Engineer: The target is phosphoglycolate phosphatase from the PVC group.

Target sequence: MKWLLVFDLDGTLIDSRADLAGAVNRVRKEFGVAPLSLERVTSFIGDGIAKLVERSFADVEVDGDVVLERYRVVYGEQSVNHTLLYPGVREGLERLVKAGMRCAVLTNKPGAVSRAILEKLELMDCLRGVVGAEDGFALKPSPAGLISLMNRMGVEPEHCWMVGDHHTDLLAGEAAGVRTAFAAYGFGTTGGAKPTAHFASFSDGVEYFLRT

Starting minibinder: SDMEDLSPDEQEEERALRLERAQERLEDLKFDFAMFKKAYKANGGKGKERYLKNKALFERLIRKTEAKIKRLQQ

The two are predicted to dock like this:
């Protein structure tokens, strides 16, 4: 089958927890407050940068817009310091594309930093599109970005998958009428959503799509 | 993969595939860039410094892809 495969970024293609938490804790230090644990910050990832900052600074009385702007700057300076691809991602995407699949990214992460990360990790050549926050579409769980990608490529919902490690991915796919796959190897949860498939690794997902 | 390890026929097939993909990527980048610019204008031009950084990134990615296409056509 010649699928359109739409992937989340954080927790699906990249493990970005260290850089996200590092940026949170650098900004917390600038405001004179104690750091949060990696686990605590990780629990805040998936609903976009505004929610990440809101949650990460809920214990601090500072202007939320000021903190958000500082976080954007700080994270932009260090977004690839410790961020790594999950095992098998580069090779797997190359195999999928060579087999005639079309791959894209749909993320609640800002589109600009997402594209910068993907360029540095040399994945842009495998992707037919990158849609992130501030790219003109409502955030997941809205299906807007996913529908835009399908329409651009002329792909019907039954030939499209949304793959992610967070409930917003699964809900966005459901709302768009596409099949969903849960990246169980990431750091999010299904939130009670019921995906069509579960993947214990990125490579398991690649084998699944090549077979199906 | 390393082009030098391929036969002449395989080299030409690989070059043609890479060219097609680069051309598709260029069109995708141009579409995304247009949507990005439209979103900035629709939001009243807020966040001009972030906009200019992102614009420069799009422009760099497009130039890089155009250069790749030119090399693959030689």
């Amino acid at each position: 089958m010649k699928w359109l495969l739409v992937f989340d970024l954080d927790g699906t293609l990249i493990d970005s927890r260290a850089d996200l938490a590092g940026a949170v804790n650098r900004v917390r230090k600038e405001f004179g407050v104690a750091p949060l644990s990696l686990e605590r910050v990780t629990s805040f990832i998936g609903d976009g940068i505004a929610k990440l900052v809101e949650r990460s600074f809920a214990d601090v009385e500072v202007d939320g817009d000021v903190v958000l702007e500082r976080y954007r700057v700080v994270y932009g300076e260090q977004s690839v310091n410790h961020t790594l691809l999950y095992p098998g991602v580069r090779e797997g995407l190359e195999r999928l594309v060579k087999a005639g699949m079309r791959c894209a990214v749909l993320t609640n992460k800002p589109g600009a930093v997402s594209r910068a990360i993907l360029e540095k990790l040399e994945l842009m050549d495998c992707l037919r599109g990158v849609v992130g926050a501030e790219d003109g579409f409502a955030l997941k769980p809205s299906p807007a970005g996913l529908i835009s990608l399908m329409n651009r490529m002329g792909v019907e919902p039954e030939h499209c998958w949304m793959v992610g490690d967070h409930h917003t991915d699964l809900l966005a796919g459901e709302a768009a009428g596409v099949r969903t796959a849960f990246a169980a190897y990431g750091f999010g949860t299904t939130g009670g959503a019921k995906p069509t498939a579960h993947f214990a690794s990125f490579s398991d997902g690649v084998e699944y799509f090549l077979r199906t | 993969s390393d082009m030098e390890d391929l036969s002449p026929d395989e080299q030409e097939e690989e070059r043609a595939l890479r060219l097609e993909r680069a051309q598709e990527r260029l069109e995708d980048l141009k579409f995304d860039f247009a949507m990005f610019k439209k979103a900035y204008k629709a939001n009243g031009g807020k966040g001009k410094e972030r906009y200019l950084k992102n614009k420069a990134l799009f422009e760099r990615l497009i130039r890089k892809t155009e250069a790749k296409i030119k090399r693959l056509q030689q």

Analyst: Every structure and every judgment of binding here is computed, not measured.

Engineer: What does L61A do in the binder's second helix?

Analyst: It is predicted to impair binding severely. Leu61 rests against target Glu119, and with alanine the binder has no reliable placement. The larger side chain probably supplies packing that a methyl group cannot.

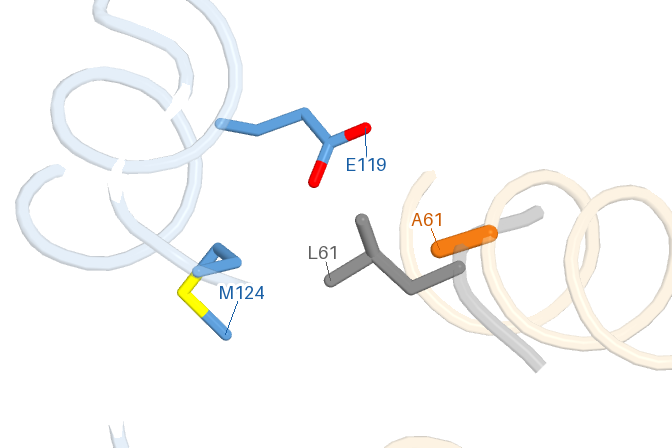
L61A near target Glu119 and Met124, with the old side chain gray, the new one orange and target residues blue. Each close-up shows one of several predicted models, with close polar atoms joined by dashes; the text follows the consensus of the predictions, so the two can differ.

Engineer: What about D32L, in the first helix?

Analyst: That variant ranks far lower. Asp32 forms a salt bridge with target Arg152. Leucine gives up the charge and apparently offers too little in return, leaving the pose uncertain.

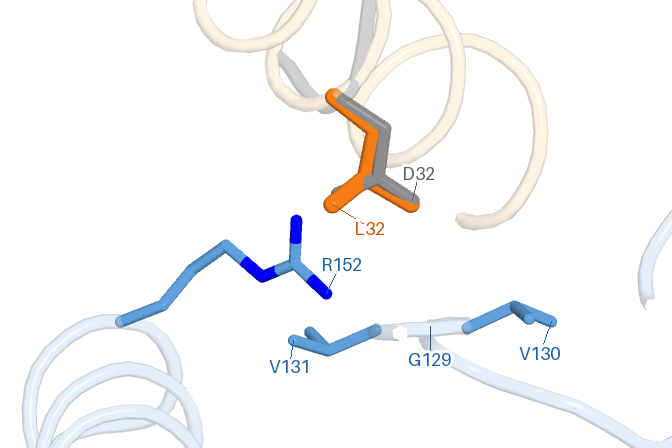
D32L laid onto the parent's pose, beside target Gly129, Val130, Val131 and Arg152.

Engineer: And N54I, in the second helix?

Analyst: It is a much poorer predicted binder. Asn54 lies against target Ala112, while the isoleucine variant finds no dependable fit. The spot may suit a small polar amide better than a branched hydrocarbon.

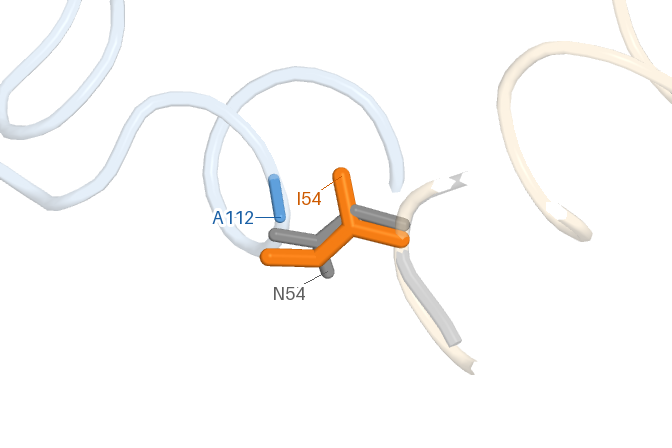
N54I next to target Ala112.

Engineer: How does R50W fare, one turn earlier?

Analyst: It is predicted to bind worse. Arg50 pairs with target Glu69 and touches target Arg72 despite their like charges. Tryptophan removes that repulsion, but also the salt bridge, which may matter more. Its own contacts are unclear.

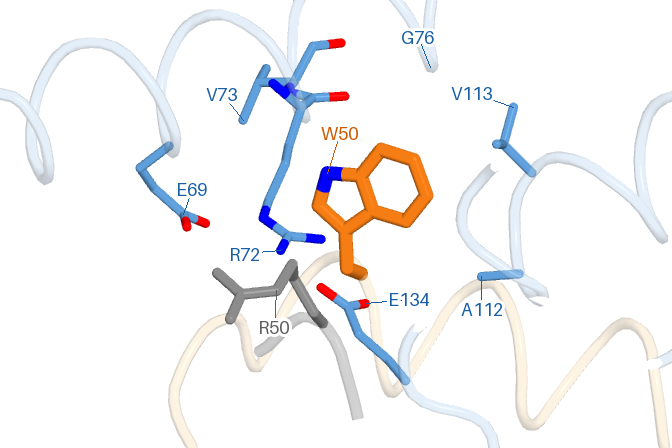
R50W among target residues including Glu69, Arg72 and Glu134.

Engineer: What happens with R60N?

Analyst: The swap is predicted to destabilize the complex. Arg60 reaches from the second helix to a salt bridge with target Glu119. No clear pose emerges with asparagine, which is neutral and probably too short to substitute.

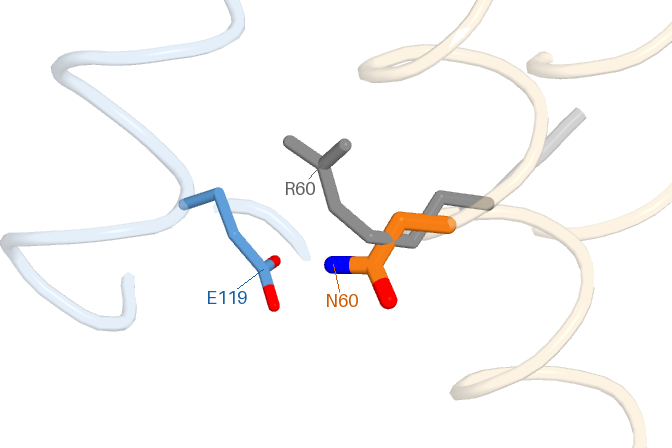
R60N beside target Glu119.

Engineer: And L57Y, on the same helix?

Analyst: It ranks much lower. Leu57 nestles against target Arg115 and Ala116. Tyrosine may be too long for that space, though the variant's structure is too uncertain to confirm it.

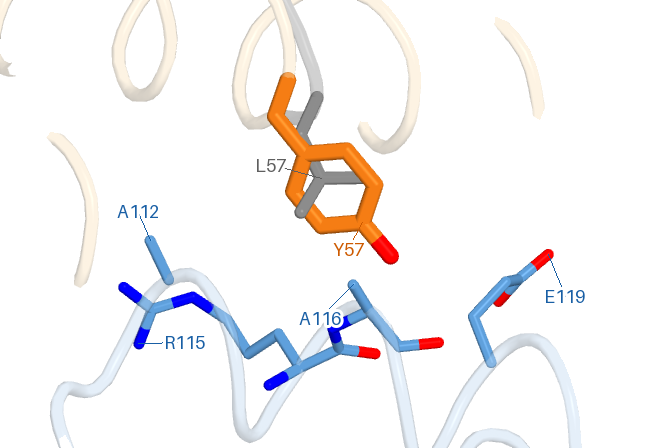
L57Y with target Ala112, Arg115, Ala116 and Glu119.

Engineer: What does the charge reversal R21E do?

Analyst: It makes a poorer predicted binder. Arg21, in the first helix, leans on target Val97, and the glutamate variant cannot be placed reliably. No salt bridge is at stake, so the loss may reflect arginine's longer reach.

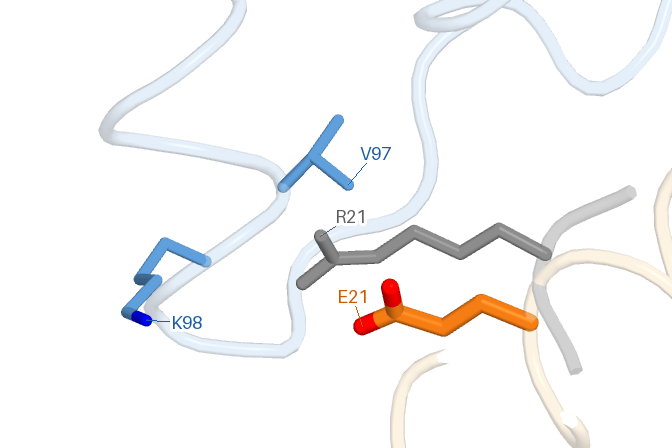
R21E near target Val97 and Lys98.

Engineer: How about F36Y, also in the first helix?

Analyst: It is predicted to improve binding greatly, and this variant becomes the parent sequence. Both rings only graze target Glu134 and Asp135. A hydroxyl could suit that polar loop, but the contacts do not explain so large a gain.

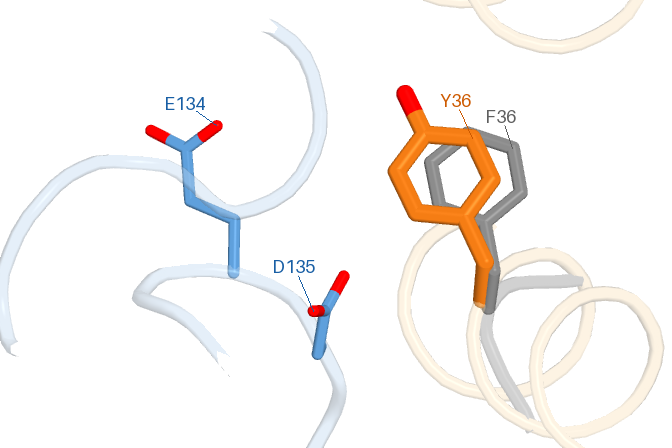
F36Y beside target Glu134 and Asp135.

Engineer: With Tyr36 in place, what does D32I do?

Analyst: The variant is predicted to bind far worse. In this parent sequence, Asp32 hydrogen-bonds to the backbone of target Val130 as well as pairing with Arg152. Isoleucine can do neither and, like leucine, yields no trustworthy pose. Branched aliphatic side chains seem a poor trade here.

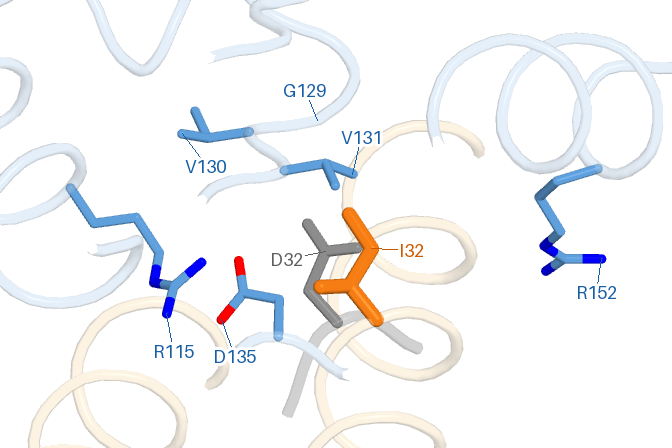
D32I with target residues including Val130, Val131 and Arg152.

Engineer: And D28K, one turn back?

Analyst: It is predicted to destabilize the complex greatly. Asp28 sits against target Arg128 in a salt bridge. Lysine presumably turns that attraction into repulsion, and the binder's position becomes doubtful.

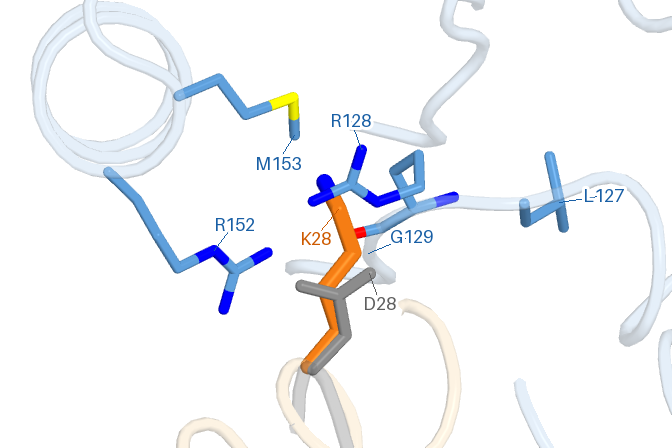
D28K laid onto the parent's pose, near target Arg128, Arg152 and Met153.

Engineer: What if R21D, D28Y and K64Y come together?

Analyst: The combination ranks lower. Asp21 trades arginine's contacts with target Val97 for a salt bridge to target Arg128. Tyr28 lies against target Arg128, Arg152 and Met153, but lacks aspartate's bridge. On the second helix, Tyr64 gives up a bridge to target Glu119 and only brushes target Asp125, which loses its pairing with binder Lys68. The lost charge pairs may outweigh the gains, including a bridge from binder Glu24 to target Arg102, but no single swap can be blamed.

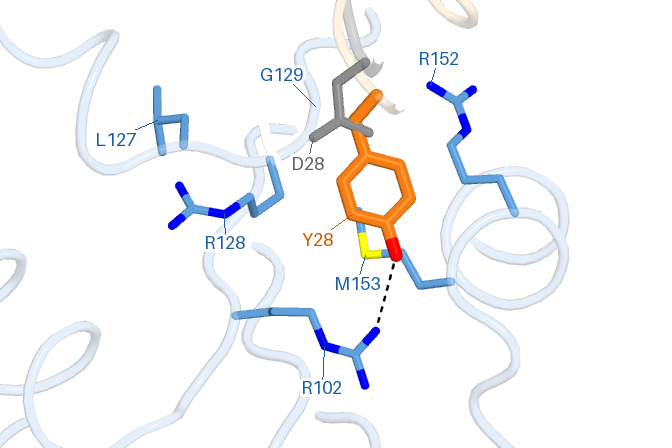
D28Y among target residues including Arg128, Arg152 and Met153.

Engineer: And L17A, D32F and L57T together?

Analyst: This variant is a better predicted binder and becomes the parent sequence. Phe32 abandons aspartate's polar bonds and spreads across target Gly129, Val131, Leu149 and Arg152. Thr57 only skims target Arg115, where leucine made fuller contact, and position 17 has no steady target contact before or after. Binder Leu61 also gains contact with target Met124. A flat ring at 32 may fit where leucine and isoleucine do not, though its share of the gain is not isolated.

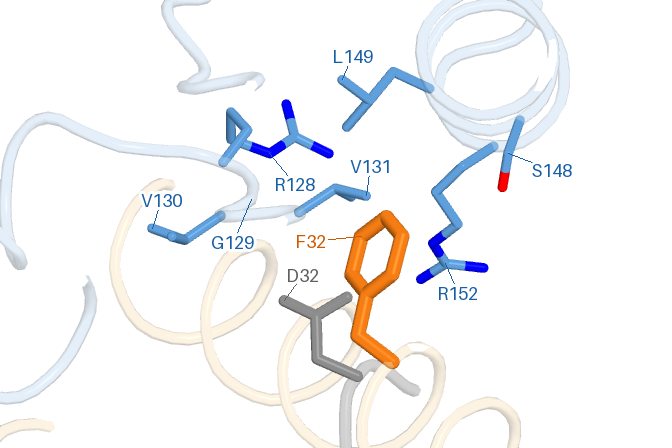
D32F with target residues including Gly129, Val131, Leu149 and Arg152.

Engineer: From there, what do Y36R, R50L and N54G do?

Analyst: Together they are predicted to impair binding severely, with no settled pose. They remove the Tyr36 ring near target Asp135, the Arg50 bridge to target Glu69, and the Asn54 amide, which now hydrogen-bonds to target Arg115. Glycine may also loosen the helix. Any of these could contribute.

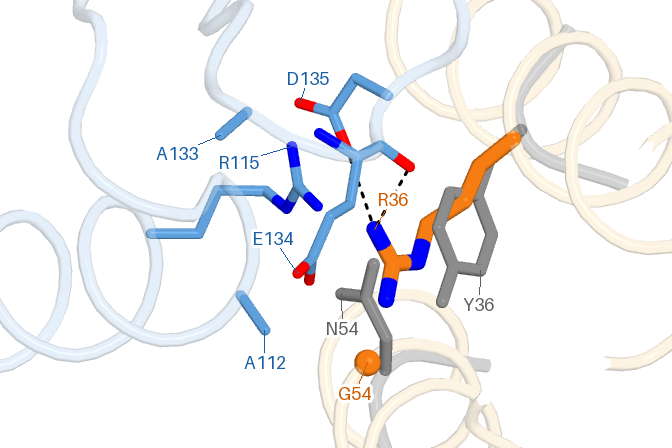
Y36R and N54G near target Ala112, Arg115, Glu134 and Asp135.

Engineer: What about F58E, in the second helix?

Analyst: It is predicted to stabilize the complex and joins the parent sequence. Phe58 rests on target Arg115, whereas Glu58 forms a salt bridge with it. Binder Tyr36 also gains packing and a hydrogen bond with that arginine. This network plausibly outweighs a few lost first-helix contacts, such as Arg21 against target Val97.

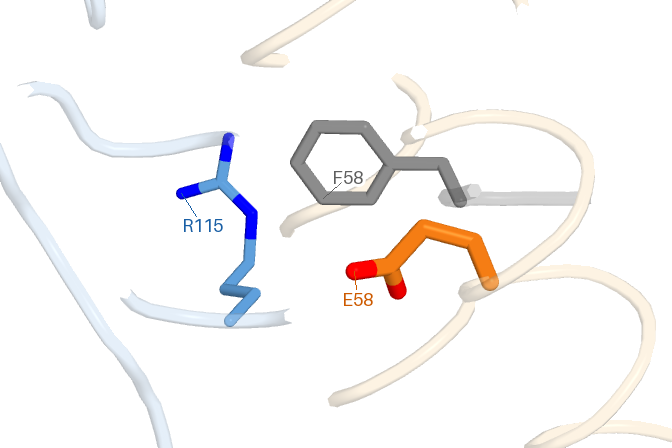
F58E beside target Arg115.

Engineer: And E27Q, in the first helix?

Analyst: Predicted binding is essentially unchanged, so the parent sequence keeps Glu27. Either side chain hardly reaches target Arg152, which suggests that this charge matters little.

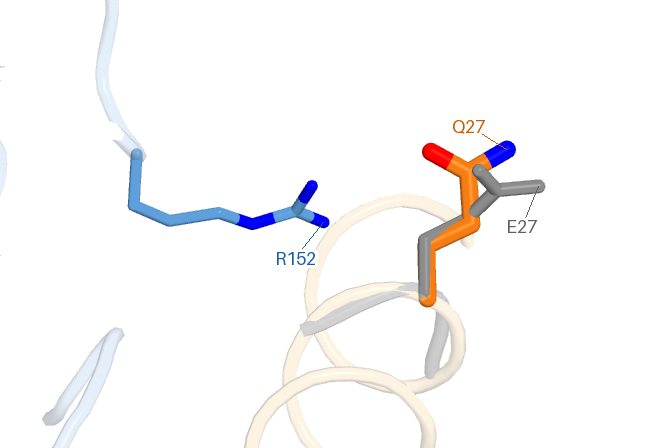
E27Q near target Arg152.

Engineer: How do Y36L, N54M and R60N fare together?

Analyst: They rank far lower. Tyr36 now hydrogen-bonds to target Arg115 and the Val130 backbone, Asn54 also bonds to that arginine, and Arg60 pairs with target Glu119. The replacements probably lose all of these, and no convincing pose results. R60N was unfavorable alone in the starting design, but the other two swaps cannot be judged separately.

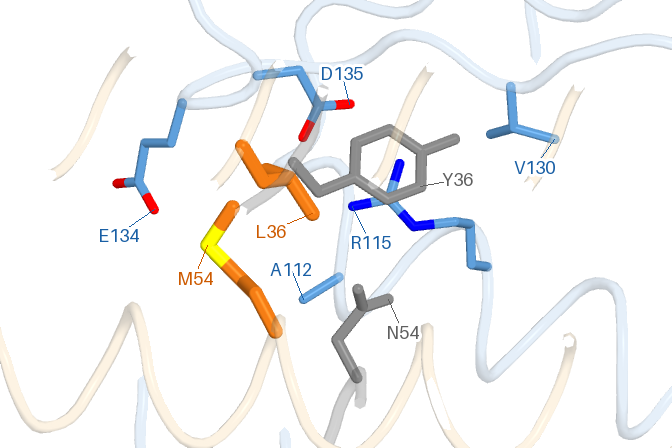
Y36L and N54M with target Ala112, Arg115, Val130 and Asp135.

Engineer: What does T57Q do?

Analyst: It is predicted to bind much worse. Thr57 touches target Glu119, while Gln57 hydrogen-bonds to target Arg115 and the Ala112 backbone. Binder Ala39 loses contact with target Asp135, yet other contacts appear, so the drop is not readily explained. As with tyrosine, a long side chain here may disturb the arrangement around target Arg115.

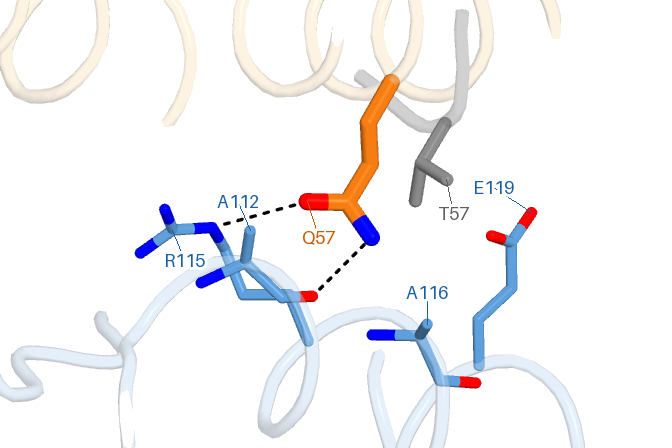
T57Q with target Ala112, Arg115, Ala116 and Glu119.

Engineer: Which design ranks highest overall?

Analyst: The one carrying L17A, D32F, F36Y, L57T and F58E. It is predicted to bind far better than the start, with a confidently modelled interface.

Its sequence: SDMEDLSPDEQEEERAARLERAQERLEDLKFFFAMYKKAYKANGGKGKERYLKNKATEERLIRKTEAKIKRLQQ

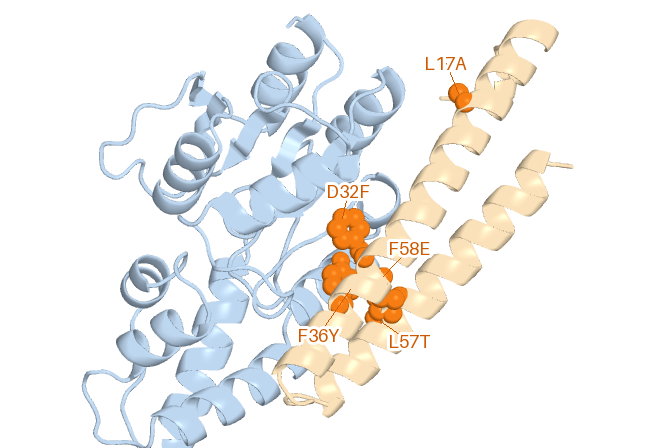
The whole complex, with the target pale blue, the binder pale orange and side chains that differ from the start as orange spheres.

Engineer: So what does this target want from a binder?

Analyst: The predictions favor acidic and aromatic side chains around the target's arginines. On the binder's first helix, Glu24 and Asp28 pair with target Arg128, and Asp28 also with Arg152. Phe31 and Phe32 lie against target Arg152, while Arg25 meets target Met124 and Asp125, and Met35 covers target Phe137. Target Arg115 is best served by hydrogen bonds from Tyr36 and Asn54 and a salt bridge from Glu58. The second helix also does best with arginines at 50 and 60, facing target Glu134 and Glu119, a compact residue at 57, and leucine at 61 against target Met124.

The predictions disfavor acids at 21, lysine at 28, branched aliphatics at 32 or 54, tryptophan at 50, long side chains at 57, and shortening 60 or 61. Extra hydrogen bonds alone do not ensure a better predicted binder.